A nanobody on a DUF2922 domain: substitutions at the interface and their predicted effects

The target is a DUF2922 domain-containing protein from Bacillaceae, and the stretch modelled here may be one domain of it. DUF stands for "domain of unknown function". The binder is a nanobody, a single antibody heavy-chain domain of 117 residues that meets its target mainly through three loops, CDR1, CDR2 and CDR3. Structures and outcomes alike are computed: each call on binding reflects how good the interface is predicted to be, and no experiment stands behind it.

Target sequence: MAKVLELNFQAQDGTANVSIRNPKEPIDPVQVKAAMEQIIAANVLYSTKGELTGVIGARIIDRNTQEIEL
Starting nanobody sequence: EVQLVESGGGLVQPGGSLRLSCVGSGRFTDGYSLGWYRQAPGQEPEFLARILALDLTFYADSVKGRFTISRDLAKSTVYLQMDYLKPEDTAVYYCNAYNVRRKSEAWGQGTQVTVSS

Predicted structure:
Amino acid sequence: MAKVLELNFQAQDGTANVSIRNPKEPIDPVQVKAAMEQIIAANVLYSTKGELTGVIGARIIDRNTQEIEL
Amino acid sequence: EVQLVESGGGLVQPGGSLRLSCVGSGRFTDGYSLGWYRQAPGQEPEFLARILALDLTFYADSVKGRFTISRDLAKSTVYLQMDYLKPEDTAVYYCNAYNVRRKSEAWGQGTQVTVSS
């Protein structure tokens, strides 16, 4: 199973996200917010929606699949 | 205020490797964004790599796949591993630390890297 930490940002023309595969656990919300603020300040990501302007939120996505044999 | 000192530069043949280190005078907490830049004579400064909280890394396209940024917070040190060096990598290399909440930025004095056959 692979977990993804998804960081969601406000951008000039919409929203944008950054996904981190297999994040190191446990996930510290303080460090997540720090990383998001640093991404905005460093302006290291360019999206089709323009520059990042704010933090919307973050979530962990944990996808599991089970094959149904037909 | 953090003060930064780079080391590890020098003369290397094309195809060779170097590891740069940058030691800070205070602790590098997750509040600091840490980066590497370079400037060749007569050129604009160039962003190379940056490491953030959660060990998130970002690279310029010109060095992606050849350079690796890392950090050791216990040693207040950020590293740049440079592999398969080319003459075009010849420059003075600078480390940078930025704390968003303190609005505090520091630069090292730079270390010369020369790639020449």

Residues are numbered sequentially along each chain, not by an antibody scheme. The target site is centred on a helix, where Q31, V32, A34, A35, E37, Q38, I39 and A41 face the nanobody. Beside it lie I20 on a strand and V44 and L45 in a loop. The surface is therefore mostly small and greasy, with two glutamines and one acid among the alanines.

In the starting model, CDR2 covers most of this ground. L52 sits on target Q38 and I39, A53 on A34 and A35, L54 on Q31, V32 and A35, L56 on I20, and F58 on I39, V44 and L45. From CDR1, D30 hydrogen-bonds to Q31 and S33 rests on Q38. From CDR3, V100 meets Q38 and A41, while R101 forms a salt bridge with E37. This was the first baseline.

The first design carried A53M in CDR2. A53 lay against target A34 and A35, and its backbone hydrogen-bonded to Q38. Given A53M, the model would expect binding that is much diminished, and the baseline stayed as it was. The variant could not be placed with confidence, so there are no new contacts to read. A likely reason is that methionine is longer than alanine and offers little to the polar glutamines nearby.

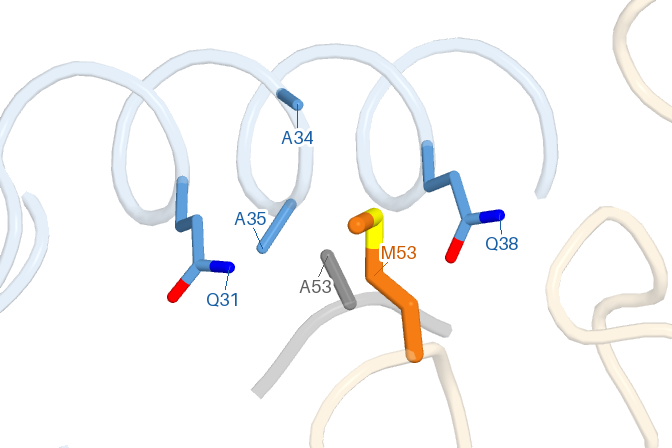
A53M in close-up, with the old side chain gray, the new one orange, and target residues Q31, A34, A35 and Q38 in blue. Dashes in these pictures mark polar contacts in a single prediction; some don't hold up in repeat predictions, and the text doesn't count them.

The next design paired Y32F in CDR1 with V100I in CDR3. Y32 had only a marginal contact with target Q38, whereas V100 sat against Q38 and A41. Comment attached to Y32F with V100I: the pair seems to hurt predicted binding badly. It was not carried forward. No reliable placement came out of the model, and the contacts do not explain why two such mild changes should cost so much.

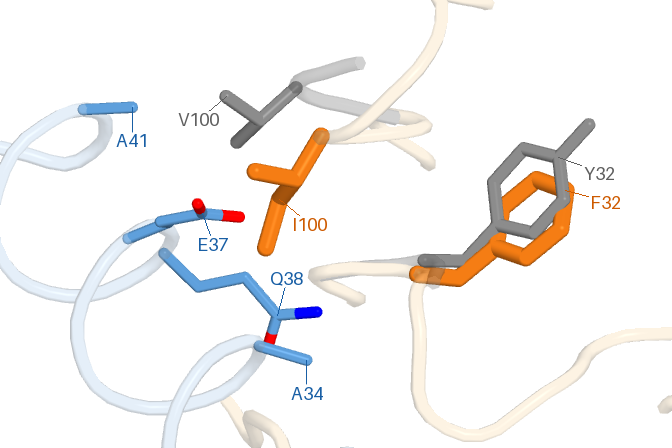
Y32F and V100I laid onto the earlier design's pose, with target residues A34, E37, Q38 and A41.

L56I came next, a change of side-chain shape in CDR2 with no change in polarity. L56 rested on target I20. With L56I, this binder is predicted to grip the target about the same, so the baseline was kept. I56 still met I20. Y98 in CDR3 gained a contact with A41, while D30 no longer lay against Q31. Leucine and isoleucine are equally greasy and alike in size, which probably explains the small effect.

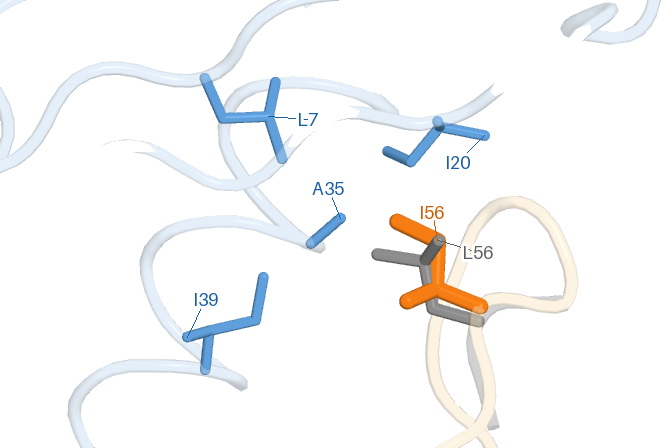
L56I in close-up, with target residues L7, I20, A35 and I39.

Another design joined L54K and F58L, both in CDR2. L54 covered target Q31, V32 and A35, and F58 covered I39, V44 and L45. Here the pair L54K and F58L is examined, and predicted binding to the target is strongly diminished by it. The baseline did not change, and the pose was too uncertain to yield contacts. Putting lysine's charge against V32 and A35 is a plausible cause, but the loss of F58's aromatic ring came with it, and the two cannot be separated.

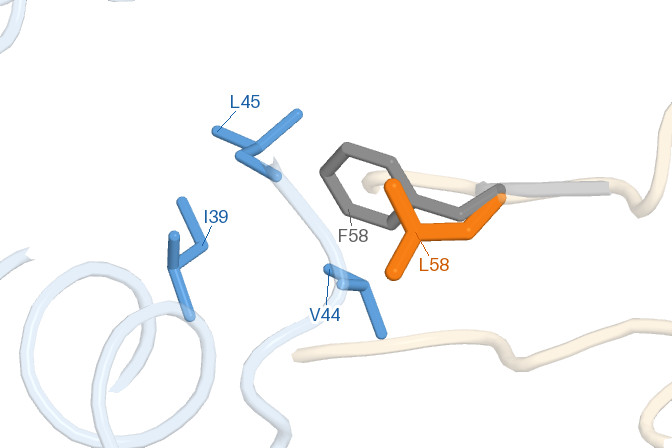
F58L, from the design that also carried L54K, laid onto the earlier design's pose with target residues I39, V44 and L45.

Y32F was then tried by itself, removing the hydroxyl of a CDR1 tyrosine that only grazed target Q38. Y32F was evaluated for its effect on binding to the target, and the predicted call is neutral. The baseline stood. F32 kept the same marginal contact, so the hydroxyl probably did little there. This also shifts suspicion for the earlier paired loss towards V100I, or towards the combination.

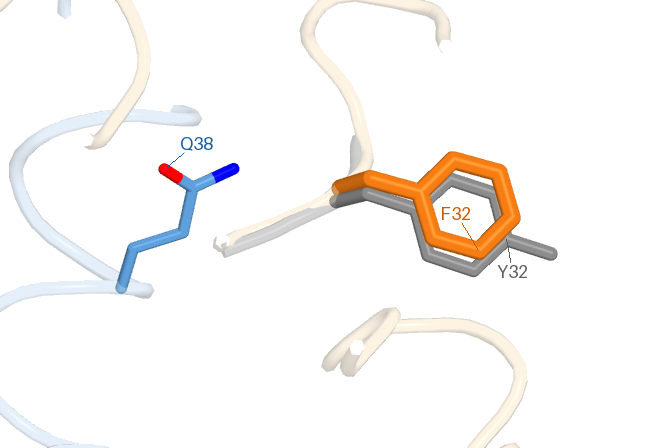
Y32F in close-up, with target residue Q38.

G31Y and Y32T changed neighbouring CDR1 positions together. Both original residues were at the edge of the site, each making slight contact with target Q38. Given G31Y and Y32T, the model would expect binding that is far weaker, and the design was set aside. It had no trustworthy pose. Replacing glycine, which has no side chain, with bulky tyrosine may have disturbed the loop, though Y32T could share the blame.

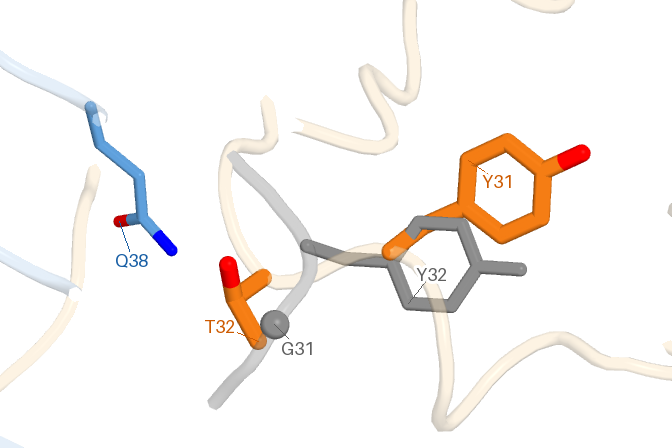
G31Y and Y32T laid onto the earlier design's pose, with target residue Q38.

L52F put an aromatic ring in the middle of CDR2, where L52 had rested on target Q38 and I39. Comment attached to L52F: it seems to help predicted binding, by a plain margin. This design became the new baseline. F52 kept both contacts and added A42, while D30 stopped lying against Q31. The likely reason is that phenylalanine is larger than leucine and still nonpolar, so it can cover more of the helix.

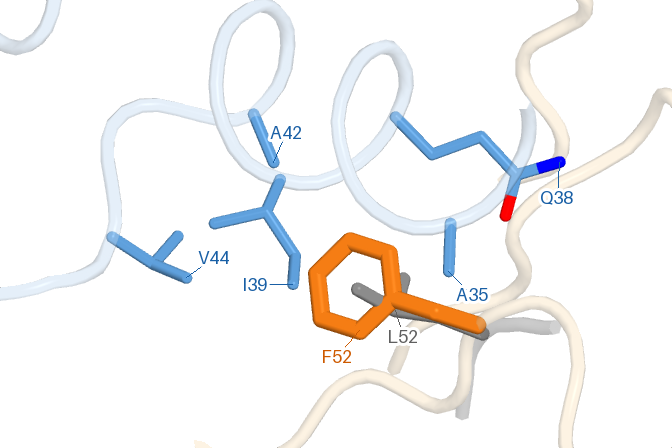
L52F in close-up, with target residues A35, Q38, I39, A42 and V44.

On this F52 baseline, S33P was introduced in CDR1, where S33 sat against target Q38. With S33P, this binder is predicted to grip the target much worse, and the baseline was retained. The model gave no dependable placement. Proline restricts the backbone more than serine does, so the loop may no longer have been able to take its earlier shape.

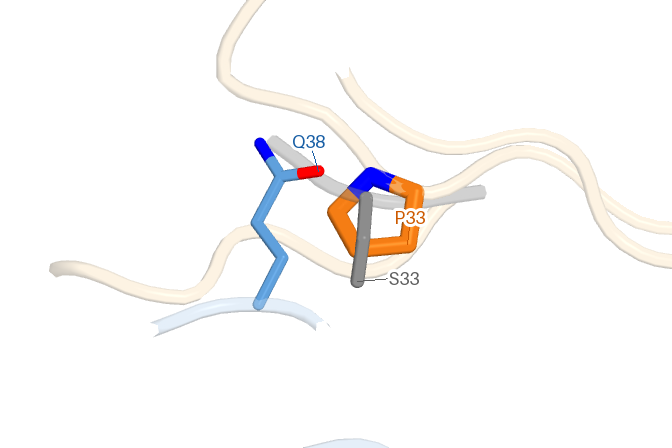
S33P in close-up, with target residue Q38.

Y32V and F52Y were then combined. Y32 only brushed target Q38, but F52 covered Q38, I39 and A42. Here Y32V with F52Y is examined, and predicted binding is greatly diminished by the pair. F52 stayed in the baseline. Contacts could not be assigned with any confidence. Tyrosine is phenylalanine plus a hydroxyl, and that polar group may be unwelcome beside I39 and A42, but Y32V was changed at the same time.

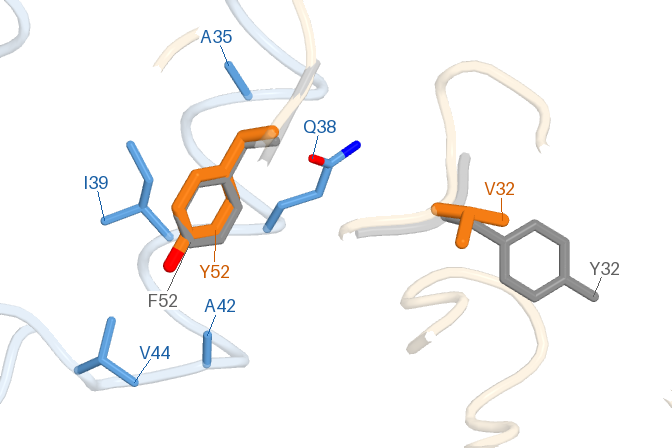
F52Y and Y32V in close-up, with target residues A35, Q38, I39, A42 and V44.

A53Q and F58I were both CDR2 changes. A53 touched target A34 and A35 and held Q38 through its backbone, while F58 now lay on V18, I39, V44 and L45. A53Q with F58I was evaluated for its effect on binding to the target, and the predicted call is neutral, leaving the baseline unchanged. Q53 hydrogen-bonded to Q31 and Q38 and kept the backbone bond, and I58 lost only V18. D30, however, lost its hydrogen bonds to Q31 and Q38. The new polar contacts may simply have offset the old ones.

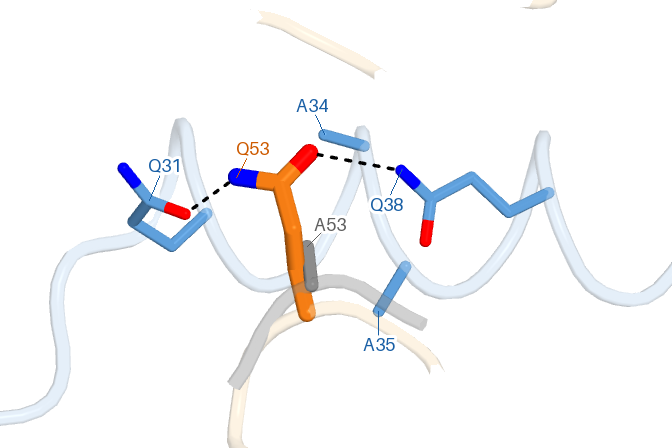
A53Q in close-up, with target residues Q31, A34, A35 and Q38.

D30N, in CDR1, was joined with L56I, in CDR2. D30 hydrogen-bonded to target Q31 and, through its backbone, to Q38; L56 sat on I20. Given D30N and L56I, the model would expect binding that is improved, and this design replaced the baseline. N30 packed against Q31 and kept the backbone bond to Q38, I56 held I20, and D55 gained packing on K24. L56I had been neutral alone in the starting design, so the gain may owe more to D30N or to the pairing. The contacts do not settle why, since the hydrogen bond to Q31 was lost.

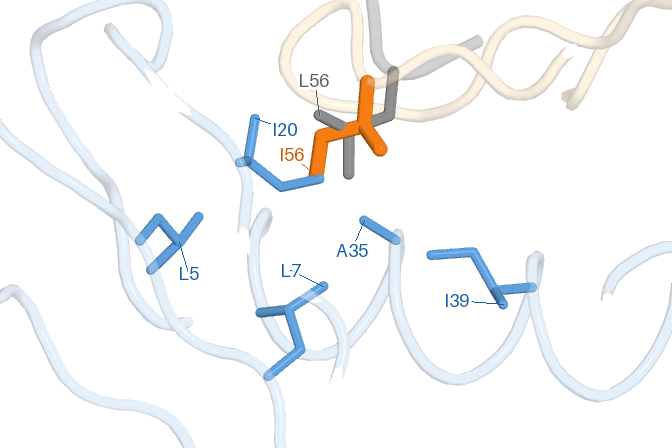
L56I, from the design that also carried D30N, with target residues L5, L7, I20, A35 and I39.

With N30, F52 and I56 in place, A53M returned alongside D55Y. A53 lay on target A35 and bonded to Q38 through its backbone; D55 formed a salt bridge with K24. Comment attached to A53M with D55Y: the pair seems to hurt predicted binding severely. The baseline held. M53 reached Q31, A34 and A35 and kept its backbone bond, and L54, I56 and F58 each gained a contact, but Y55 only skimmed K24. Tyrosine has no charge to pair with that lysine, a likely part of the cost, though A53M had also fared badly alone in the starting design.

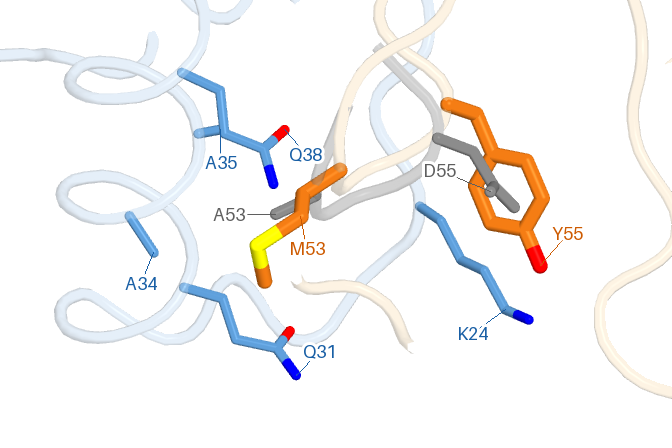
A53M and D55Y in close-up, with target residues K24, Q31, A34, A35 and Q38.

F52W tested a still larger aromatic at the CDR2 position that covers target Q38, I39 and A42. With F52W, this binder is predicted to grip the target far worse, so F52 remained. The pose was not reliable enough to describe. Tryptophan is nonpolar over most of its surface but bulkier than phenylalanine, and the space may be too small for it.

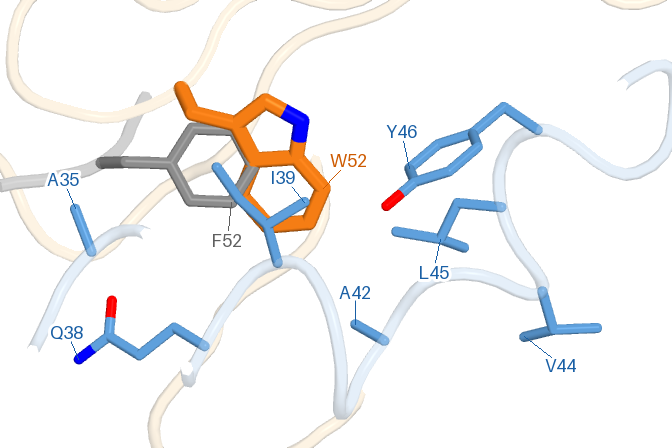
F52W in close-up, with target residues A35, Q38, I39, A42, V44, L45 and Y46.

L54K was paired with D55L. L54 sat on target Q31 and V32, and its neighbour D55 held K24 by a salt bridge. Here L54K with D55L is examined, and predicted binding is heavily diminished by it; the baseline was left alone. The model did not settle on a believable placement. The pair removes a negative charge facing K24 and adds a positive one close by, which could bring repulsion, but neither change was isolated.

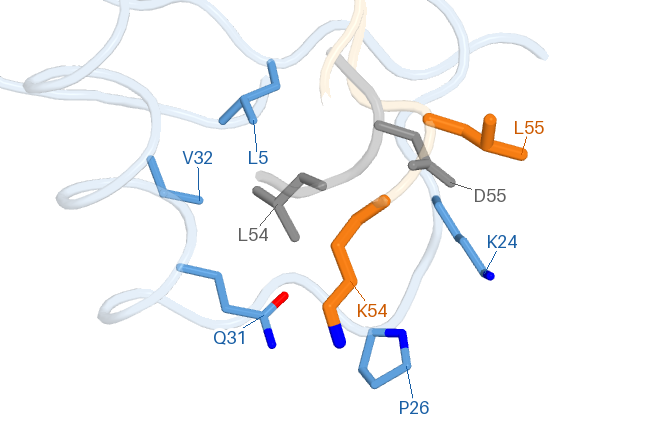
L54K and D55L in close-up, with target residues K24, L5, P26, Q31 and V32.

S33I and F52H changed CDR1 and CDR2 together. S33 rested on target Q38, and F52 on Q38, I39 and A42. S33I with F52H was evaluated for its effect on binding to the target, and the predicted call is strongly unfavorable. Neither was kept. I33 still met Q38, but H52 lost A42, and contacts from F47 to V44, D55 to K24 and F58 to V18 also went, against a few gains elsewhere. Histidine is smaller and more polar than phenylalanine, so it probably suits this greasy patch less well.

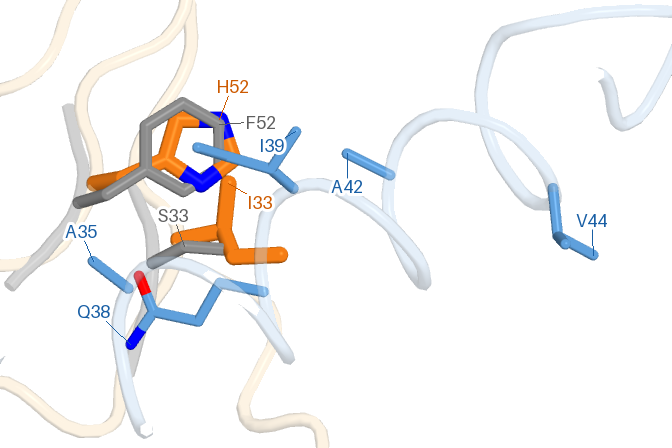
F52H and S33I in close-up, with target residues A35, Q38, I39, A42 and V44.

Last came L54W in CDR2, where L54 lay on target Q31 and V32. Given L54W, the model would expect binding that is much poorer, and the baseline stood. W54 made many contacts of its own, with P23, K24, I27, Q31, V32 and A35, plus a hydrogen bond to the backbone of K24. Yet S33 lost Q38, and A53 lost both A35 and its backbone bond to Q38. The larger side chain may have gained its contacts by displacing its neighbours.

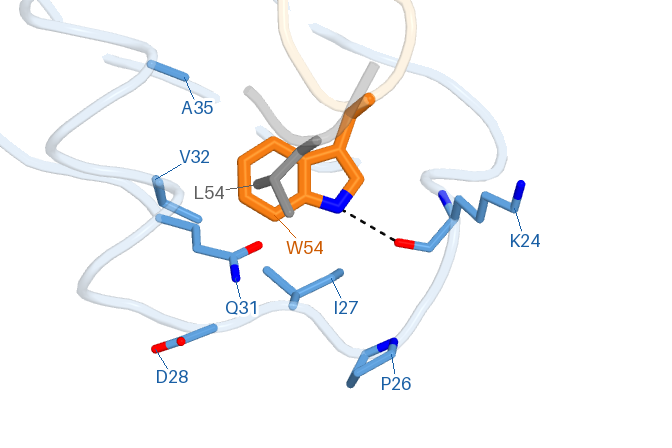
L54W in close-up, with target residues K24, P26, I27, D28, Q31, V32 and A35.

The best design overall is therefore the one with D30N, L52F and L56I. It is predicted to bind far better than the starting nanobody, with moderate confidence in the modelled interface.

Final nanobody sequence: EVQLVESGGGLVQPGGSLRLSCVGSGRFTNGYSLGWYRQAPGQEPEFLARIFALDITFYADSVKGRFTISRDLAKSTVYLQMDYLKPEDTAVYYCNAYNVRRKSEAWGQGTQVTVSS

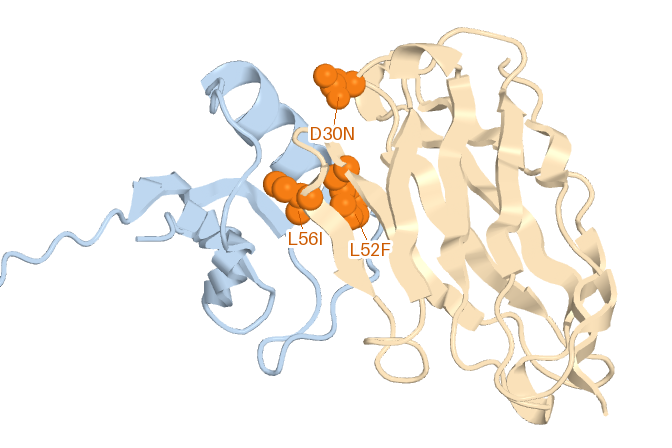
The whole final complex, with the target pale blue, the binder pale orange, and the side chains that differ from the start as orange spheres.

For this target, the predictions favor a nanobody whose CDR2 lays a nonpolar surface along the helix and the strand and loop beside it. Position 52 carries the most weight and favors phenylalanine, over Q38, I39 and A42. Leucine was weaker, tryptophan much worse, and tyrosine and histidine failed in pairs. Position 54 favors leucine against Q31 and V32; tryptophan was harmful alone, and lysine appeared only in failing pairs. Position 56 needs a greasy side chain over I20, and leucine or isoleucine will do. Position 58 also calls for a nonpolar residue near I39 and L45: isoleucine was tolerated beside A53Q, while leucine was seen only in a failing pair.

Around that core, the favored contacts are more polar. Position 53 is best kept as alanine, with its backbone bonded to Q38; glutamine was tolerated in a pair, but methionine should be avoided. An acid at position 55 suits K24, although its value was never tested alone. At position 30, asparagine looks preferable to aspartate, with the doubt that it arrived with L56I. Serine should stay at position 33, since proline was very damaging and isoleucine failed in a pair. Position 32 tolerates tyrosine or phenylalanine, and valine at position 100 is the safer choice over Q38. The broad lesson is to fill the greasy patch without overfilling it: extra contacts from one large side chain did not make up for those its neighbours lost.